The starting design is a 92-residue minibinder that rests mainly its second and fourth helices against a type 1 glutamine amidotransferase from Streptomyces. Every structure and effect described here is computed, and none has been confirmed by experiment.

Target sequence: MRVAFLVAPEGVEESELTGAWKAVTEAGGEAVLVSTWPGEVLSFRHLDKGERFVVDQVVGEVSAGMFDALVLPGGVANPDHLRTDEEAVDLVKDFVDQGRPVAAICHAPWLLIEAGAVRGRTLTSYPSLATDIRNAGGTWVDEPVRVDSSGPTTLITSRTPHDLPAFTEALVGVFTTAAAAGR

Starting binder: SEESLKRKFTREEIKIELKPIFRRLIKKLKKEYPFFDEESEKVAYEILEEKFEELEKTPEKELTLKLLMEYLKENRKSIMEYVEKLEKEYNQ

The two are predicted to dock like this:
């Protein structure tokens, strides 16, 4: 399975990127780092600078059909930047509309909101997004992970790095099944 | 990764996947630049079509992700050169 990880040039929560990346690669998948600019992504550990990661492709070089699934790691500055980039938001929308599963953690569901993917769905997120999700027509729950299959694709959502074990277990299961069906 | 860059595409796959890539770029340009209108969009697609000719000459077995990325970089460069020309005209 080929899995896109969409992140801004800076501000992704390091453990949310590396934790999901490791889970995909350990399951035999190929993880691809997609950003809005070439070069490197600067990750954060809360408010401190984390490691840098090499960008594999920029958003203008990819389509959803090149991948089986999408992971949206969080942080605050990361999804805050991405939600203002039209190409990034439309890429997320394409994954959803084409029935390719999407996993989003922490503040990353801001991108699902911008893509119009939340209405009628049940999600979790970083708790501060609960009102945003409700205003967008979704139902917010306080759970370690929520797997929602009520729309065009399966959405997997989680709250914080503490939820990574539940998040990664769910996304590997869903992504592996989706990749097999798409062959 | 280097293995990812060697991924091969058929011509049919490339035609399918280029449409949303170009649609997203054009949508962004229409939002960001007030001078980028319906005629600009038409010209932009003509530029993209011109560039596609060279890709059609490439043997299908050589159509890799690396080649596609290089092709897309050149397309974007050509489109942005056109946008810069329009911007100069608009600001005069």
């Amino acid at each position: 399975m080929r899995v896109a990880f969409l992140v801004a040039p800076e501000g992704v929560e390091e453990s949310e990127l590396t934790g999901a990346w490791k889970a995909v690669t350990e399951a035999g998948g190929e993880a691809v780092l997609v950003s809005t600019w070439p070069g490197e992504v600067l990750s954060f550990r809360h408010l401190d600078k984390g490691e840098r990661f090499v960008v594999d492709q920029v958003v203008g070089e990819v389509s959803a059909g090149m991948f089986d699934a999408l992971v949206l790691p969080g942080g605050v500055a990361n999804p805050d930047h991405l939600r203002t980039d039209e190409e990034a938001v439309d890429l997320v929308k394409d994954f959803v509309d084409q029935g390719r599963p999407v996993a989003a953690i922490c503040h990353a569901p801001w991108l699902l909101i911008e893509a119009g993917a939340v209405r009628g769905r049940t999600l979790t997120s970083y708790p501060s997004l609960a009102t945003d999700i409700r205003n967008a027509g979704g139902t917010w729950v306080d759970e370690p992970v929520r797997v929602d299959s009520s729309g065009p694709t399966t959405l997997i959502t989680s709250r914080t790095p503490h939820d990574l074990p539940a998040f990664t277990e769910a996304l590997v299961g869903v992504f592996t099944t989706a990749a097999a069906a798409g062959r | 990764s280097e293995e990812s860059l060697k991924r091969k595409f058929t011509r049919e796959e490339i035609k399918i996947e280029l449409k949303p890539i170009f649609r997203r770029l054009i949508k962004k340009l229409k939002k960001e630049y007030p001078f980028f209108d319906e005629e600009s969009e038409k010209v932009a697609y003509e530029i993209l079509e011109e560039k596609f000719e060279e890709l059609e000459k490439t043997p299908e077995k050589e159509l890799t992700l690396k080649l596609l990325m290089e092709y897309l970089k050149e397309n974007r460069k050509s489109i942005m050169e056109y946008v810069e020309k329009l911007e100069k005209e608009y600001n005069q």

The binder's second helix presents Arg23, Arg24, Lys27, Lys28 and Lys31 to an acidic target patch that includes Glu86, Glu87, Asp90 and Asp94. Its fourth helix lies along the target loop around Glu61. Each variant is compared with the template, the best design up to that point, and all changes are in the binder.

## Positions 25, 69 and 72

What is the expected outcome of isoleucine in place of Leu25, lysine in place of Met69 and asparagine in place of Leu72? Binding is predicted to diminish, so the template stays. Met69 packs against target Gln57 and Glu61, whereas lysine brings a positive charge near target Arg2. Asn72 trades packing on target Glu61 for a backbone hydrogen bond, and position 25 loses its faint contact. Repulsion and poorer packing may both contribute.

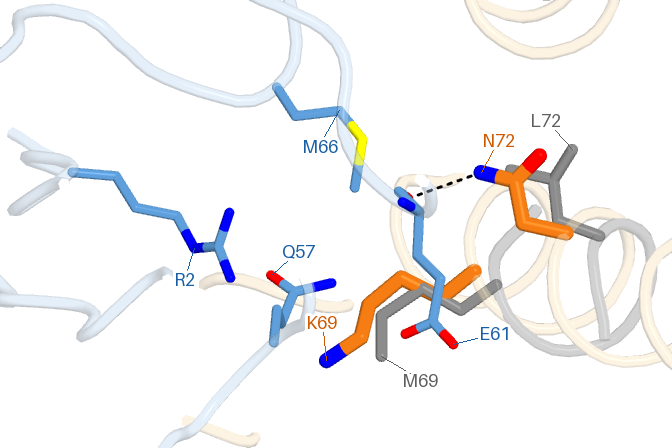
Lysine at 69 and asparagine at 72 near target Arg2, Gln57 and Glu61, with old side chains gray, new ones orange and the target blue. Only one of the repeated predictions is pictured each time, with dashes for its possible hydrogen bonds; the discussion ignores those that don't recur across predictions.

## Positions 23, 31 and 65

Is there any benefit from leucine in place of Arg23, glutamine in place of Lys31 and isoleucine in place of Leu65? None: the set is a large predicted liability. Ile65 packs against target Arg2 and Met66, but the neutral residues at 23 and 31 give up salt bridges to target Asp94 and Glu86. Shedding two positive charges beside an acidic patch may outweigh the added packing.

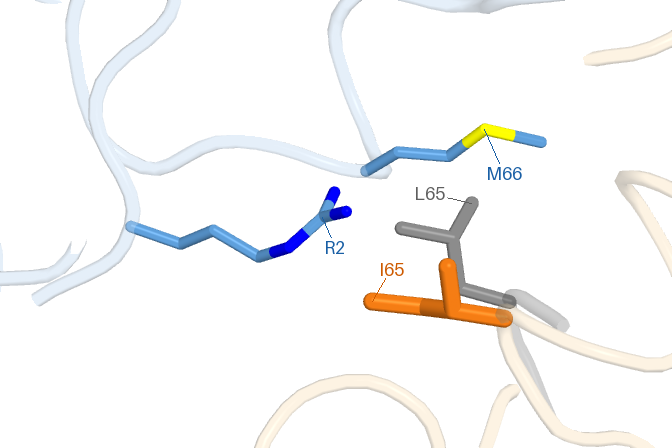
Isoleucine at 65 beside target Arg2 and Met66.

## Positions 7, 23 and 31

How would binding shift with asparagine in place of Arg7, methionine in place of Arg23 and tyrosine in place of Lys31? It is expected to weaken sharply. No reliable placement emerges, so the new contacts are unknown. The same two salt bridges are removed, along with the side chain that hydrogen-bonds to the backbone of target Met66.

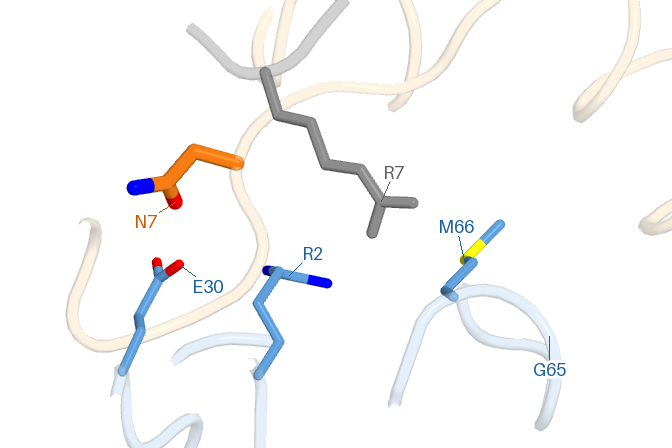
Asparagine at 7 with target Arg2, Gly65 and Met66.

## Positions 23 and 24

Do lysine in place of Arg23 and valine in place of Arg24 help or hinder? They are a major predicted hindrance, and leave the binder's position uncertain. Arg24 hydrogen-bonds to the backbone of target Val59 and Val62, pairs with target Asp94 and packs against that residue's helix. Lysine preserves the charge at 23, so short, uncharged valine is the likelier cause.

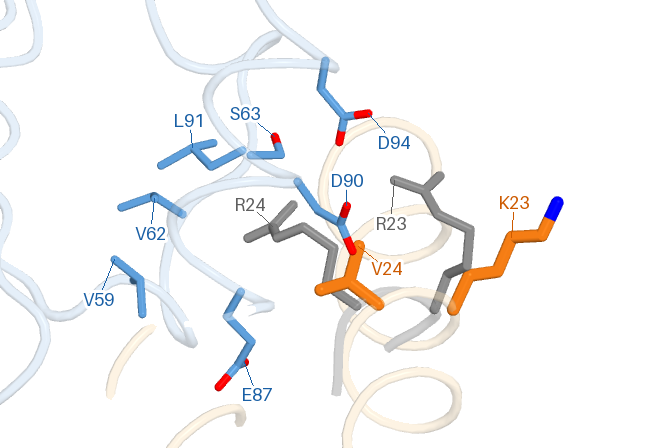
Lysine at 23 and valine at 24 near target Val59, Val62 and Asp94.

## Positions 23, 25 and 72

Does binding survive tyrosine in place of Arg23, alanine in place of Leu25 and arginine in place of Leu72? No, it is predicted to weaken greatly, with no dependable docking. The variant removes the salt bridge from 23 to target Asp94 and replaces the leucine resting on target Glu61. Alanine might also loosen the binder's own packing.

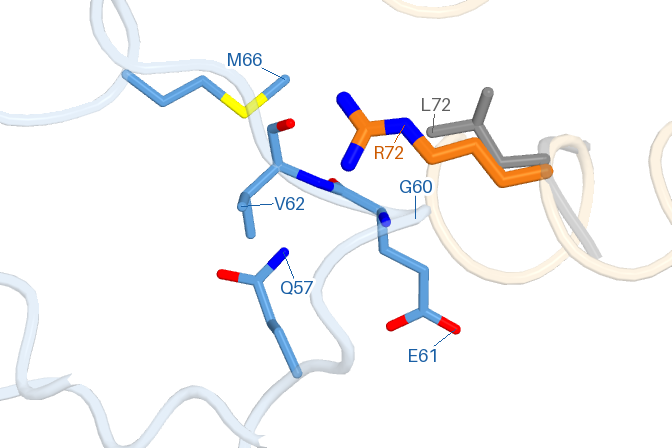
Arginine at 72 near target Glu61, Val62 and Met66.

## Positions 21, 28 and 73

What should we expect from asparagine in place of Ile21, glycine in place of Lys28 and tyrosine in place of Lys73? Binding is predicted to be much weaker, and the arrangement is unresolved. In the template, Ile21 packs on target Val62 and Ser63, while Lys73 only grazes target Glu61. Glycine removes Lys28's salt bridges to target Asp85 and Glu87, and may destabilize the helix too.

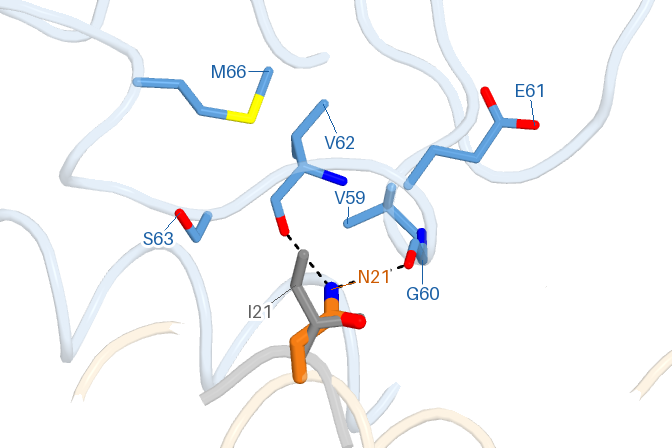
Asparagine at 21 beside target Val62 and Ser63.

## Positions 7, 25 and 65

Is anything gained by tyrosine in place of Arg7, methionine in place of Leu25 and methionine in place of Leu65? No, the predicted loss is large. Met65 packs against target Arg2, Glu30, Met66 and Phe67, while Tyr7 and Met25 find no lasting partner. The binder shifts, losing hydrogen bonds to target Glu30 and Val59 and a salt bridge to target Asp94. That displacement may cost more than the packing adds.

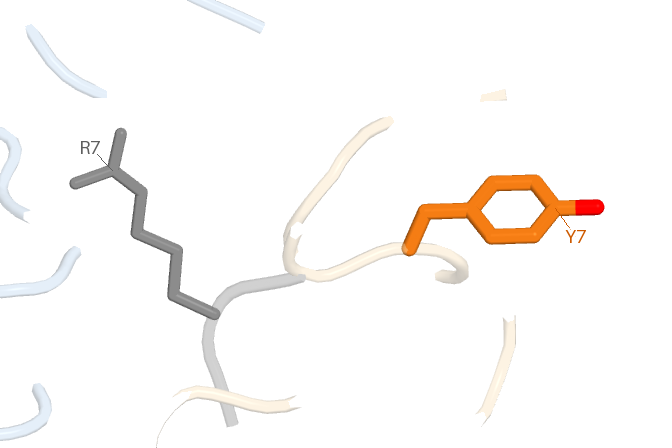
Tyrosine at 7, with no target residue close enough to draw.

## Positions 17 and 28

How would binding respond to lysine in place of Glu17 and isoleucine in place of Lys28? Its computed strength falls steeply, and the binder has no clear placement. Glu17 hydrogen-bonds to target Ser63, and lysine cannot accept such a bond. Isoleucine cannot replace Lys28's salt bridges. Either loss could be responsible.

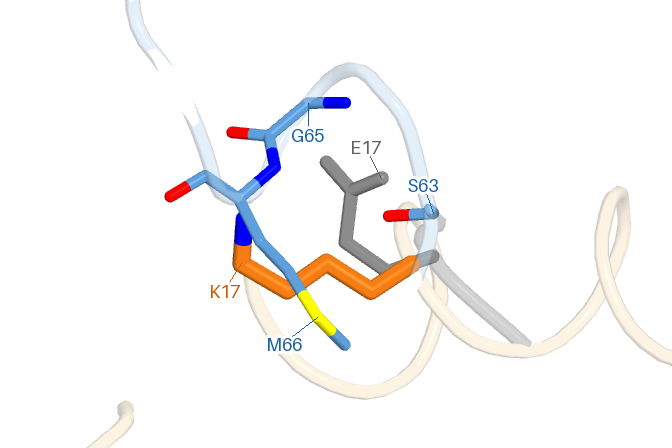
Lysine at 17 near target Ser63, Gly65 and Met66.

## Positions 20, 21 and 47

What is the verdict on aspartate in place of Pro20, alanine in place of Ile21 and methionine in place of Ile47? A predicted help, and this variant becomes the template. Where proline hardly meets the target, Asp20 hydrogen-bonds to target Gln98, despite the like charge of nearby target Asp94. Ala21 keeps only a light touch on target Val62, and position 47 stays off the interface. Binder Glu17 gains a bond to the backbone of target Gly65, although Lys28 loses target Asp85. A more regular helix or a closer fit could explain the gain, but no change is isolated.

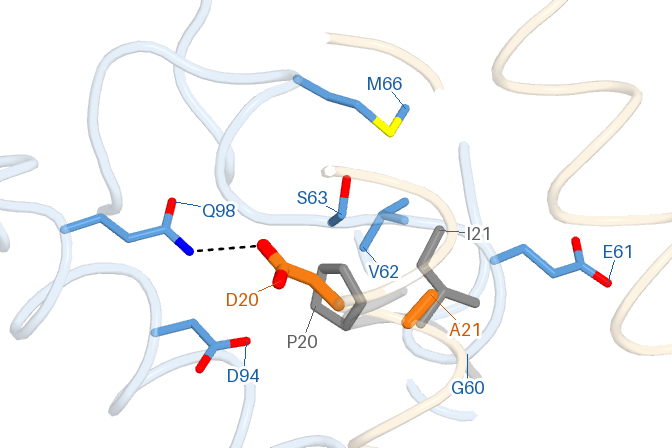
Aspartate at 20 and alanine at 21 with target Val62, Ser63, Asp94 and Gln98.

## Positions 24 and 72

Does binding withstand histidine in place of Arg24 and tyrosine in place of Leu72? No, it drops heavily in the prediction, with no trustworthy docking. Histidine, shorter and mostly neutral, seems unlikely to span target Val62 and Asp94 as arginine does. Tyrosine may crowd the spot where Leu72 now touches target Glu61, Val62 and Met66.

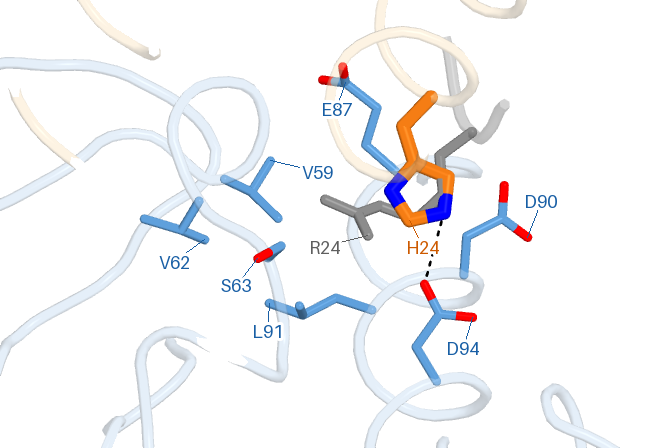
Histidine at 24 near target Val62, Asp90 and Asp94.

## Positions 45, 72 and 76

What is the likely result of phenylalanine in place of Tyr45, lysine in place of Leu72 and histidine in place of Arg76? The predicted binding is far weaker, with the placement in doubt. Tyr45 has no stable target contact, so suspicion falls on losing Leu72's nonpolar packing and Arg76's salt bridge to target Glu87.

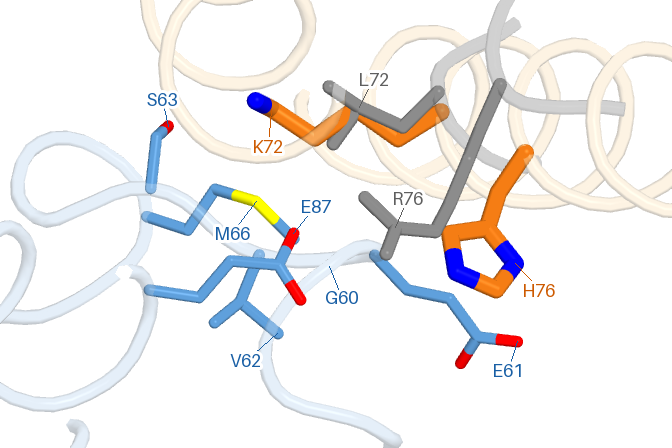
Lysine at 72 and histidine at 76 near target Gly60, Glu61 and Glu87.

## Positions 23 and 65

Does any benefit come from histidine in place of Arg23 and methionine in place of Leu65? No predicted benefit and no harm, so the template is kept. Methionine packs on target Arg2 and Met66 just as leucine does. His23 loses the salt bridge to target Asp94, which suggests this bridge is dispensable here and may not explain the earlier losses.

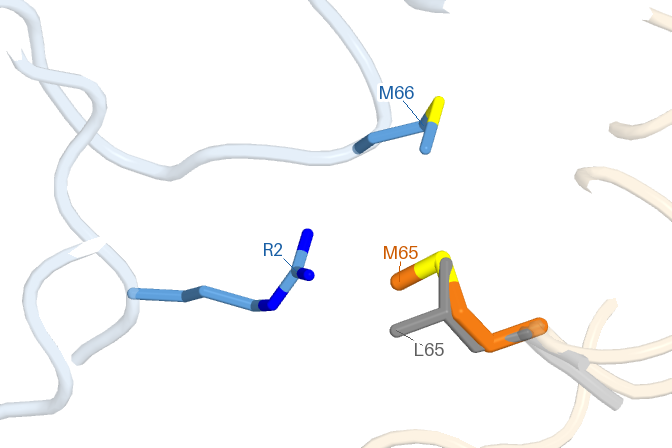
Methionine at 65 beside target Arg2 and Met66.

## Positions 7 and 21

How would binding move with lysine in place of Arg7 and proline in place of Ala21? It is expected to stay about the same, and neither change is carried forward. Position 7 gives up only glancing contacts. Pro21 packs on target Ser63 while binder Leu72 loses touch with target Val62, perhaps an even trade.

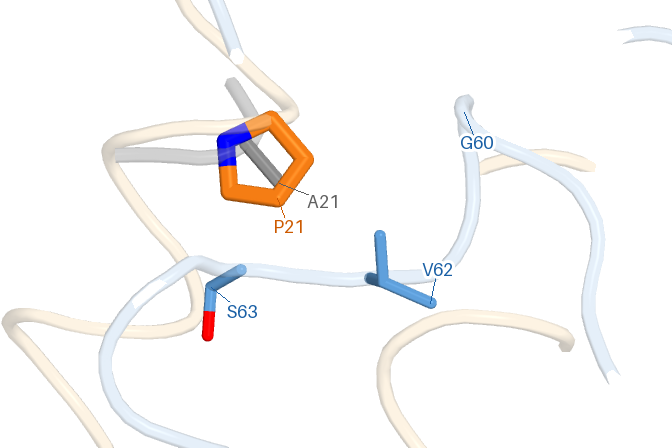
Proline at 21 beside target Val62 and Ser63.

## Positions 7 and 17

Are tyrosine in place of Arg7 and asparagine in place of Glu17 a help or a hindrance? A predicted help, and both enter the template. Tyr7 has no persistent contact, while Asn17 keeps glutamate's hydrogen bonds to target Ser63 and Gly65. Binder Arg24 gains a bond to the backbone of target Glu87, and Leu72 leaves target Met66. Removing a negative charge near an acidic surface may help, though these modest contact differences do not settle the cause.

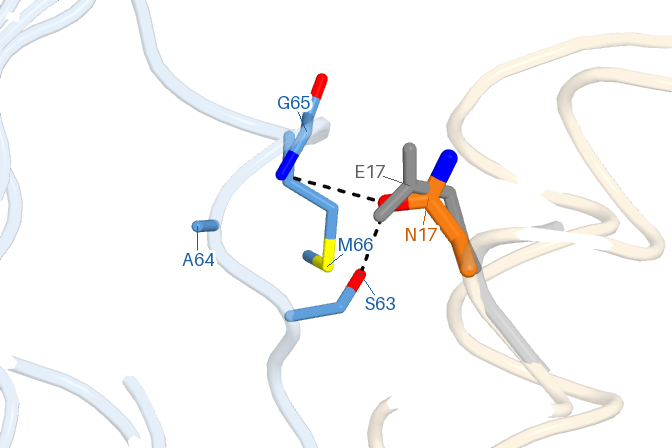
Asparagine at 17 with target Ser63, Gly65 and Met66.

## Positions 9, 72 and 76

Does binding hold up with glycine in place of Phe9, arginine in place of Leu72 and histidine in place of Arg76? No, it is expected to weaken severely, and no convincing complex emerges. Phe9 only brushes target Gly65, but Leu72 packs on the target loop, and Arg76 links target Gly60 and Glu87. Losing that pair is again a plausible cause.

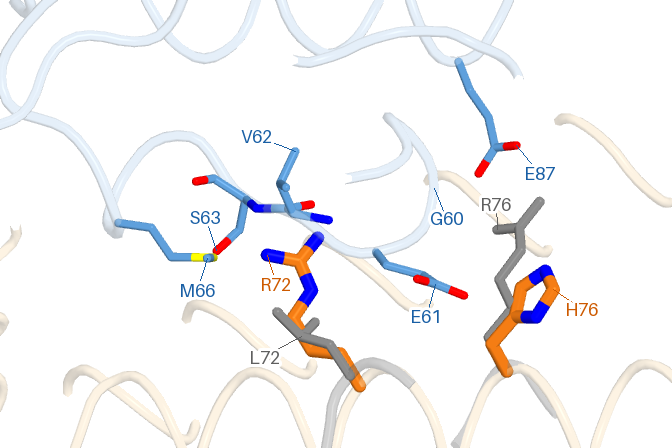
Arginine at 72 and histidine at 76 near target Gly60, Val62 and Glu87.

## Positions 4 and 68

What is expected of arginine in place of Ser4 and arginine in place of Leu68? The modelled binding is greatly diminished, with no settled placement. Ser4 hydrogen-bonds to target Glu30, and Leu68 packs on target Met66. Long, charged side chains may fit poorly at these sites, particularly near target Arg2.

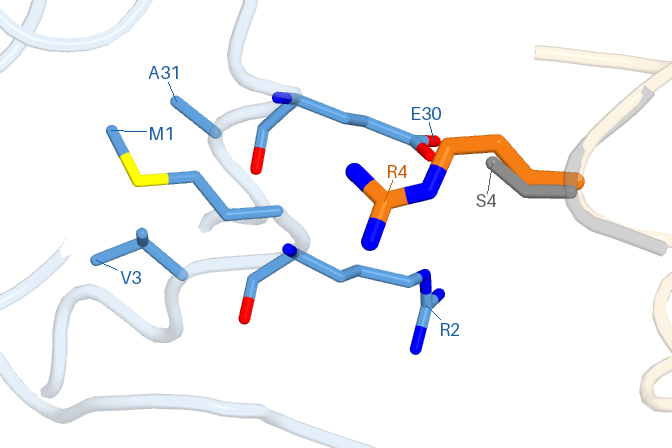
Arginine at 4 near target Arg2 and Glu30.

## What the target wants

The best design carries Tyr7, Asn17, Asp20, Ala21 and Met47. It is predicted to bind far better than the start, through a confidently modelled interface.

Final binder: SEESLKYKFTREEIKINLKDAFRRLIKKLKKEYPFFDEESEKVAYEMLEEKFEELEKTPEKELTLKLLMEYLKENRKSIMEYVEKLEKEYNQ

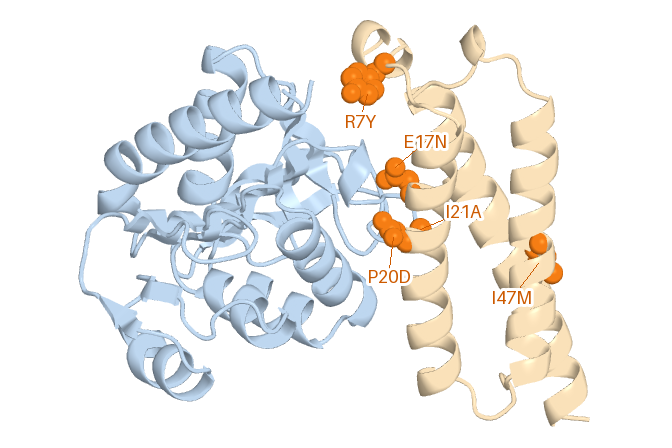
The final complex, with the target pale blue, the binder pale orange and the changed side chains as orange spheres.

The predictions favor long, positive binder side chains facing the acidic patch: Arg24, which also bonds to the target backbone, along with Lys27, Lys28 and Arg76. They favor nonpolar residues at binder positions 65, 68, 69 and 72, against target Met66 and the adjoining loop. Polar residues at 4, 17 and 20 supply hydrogen bonds to target Glu30, Ser63 and Gln98, and a small side chain suffices at 21. Binder positions 7 and 23 tolerate some variation.

The predictions argue against shortening Arg24, removing the charge at 28 or 76, or adding positive charge near target Arg2. Every variant that replaces binder Leu25, Lys31 or Leu72 also fares worse. Because the changes always come in groups, each of these preferences is an inference.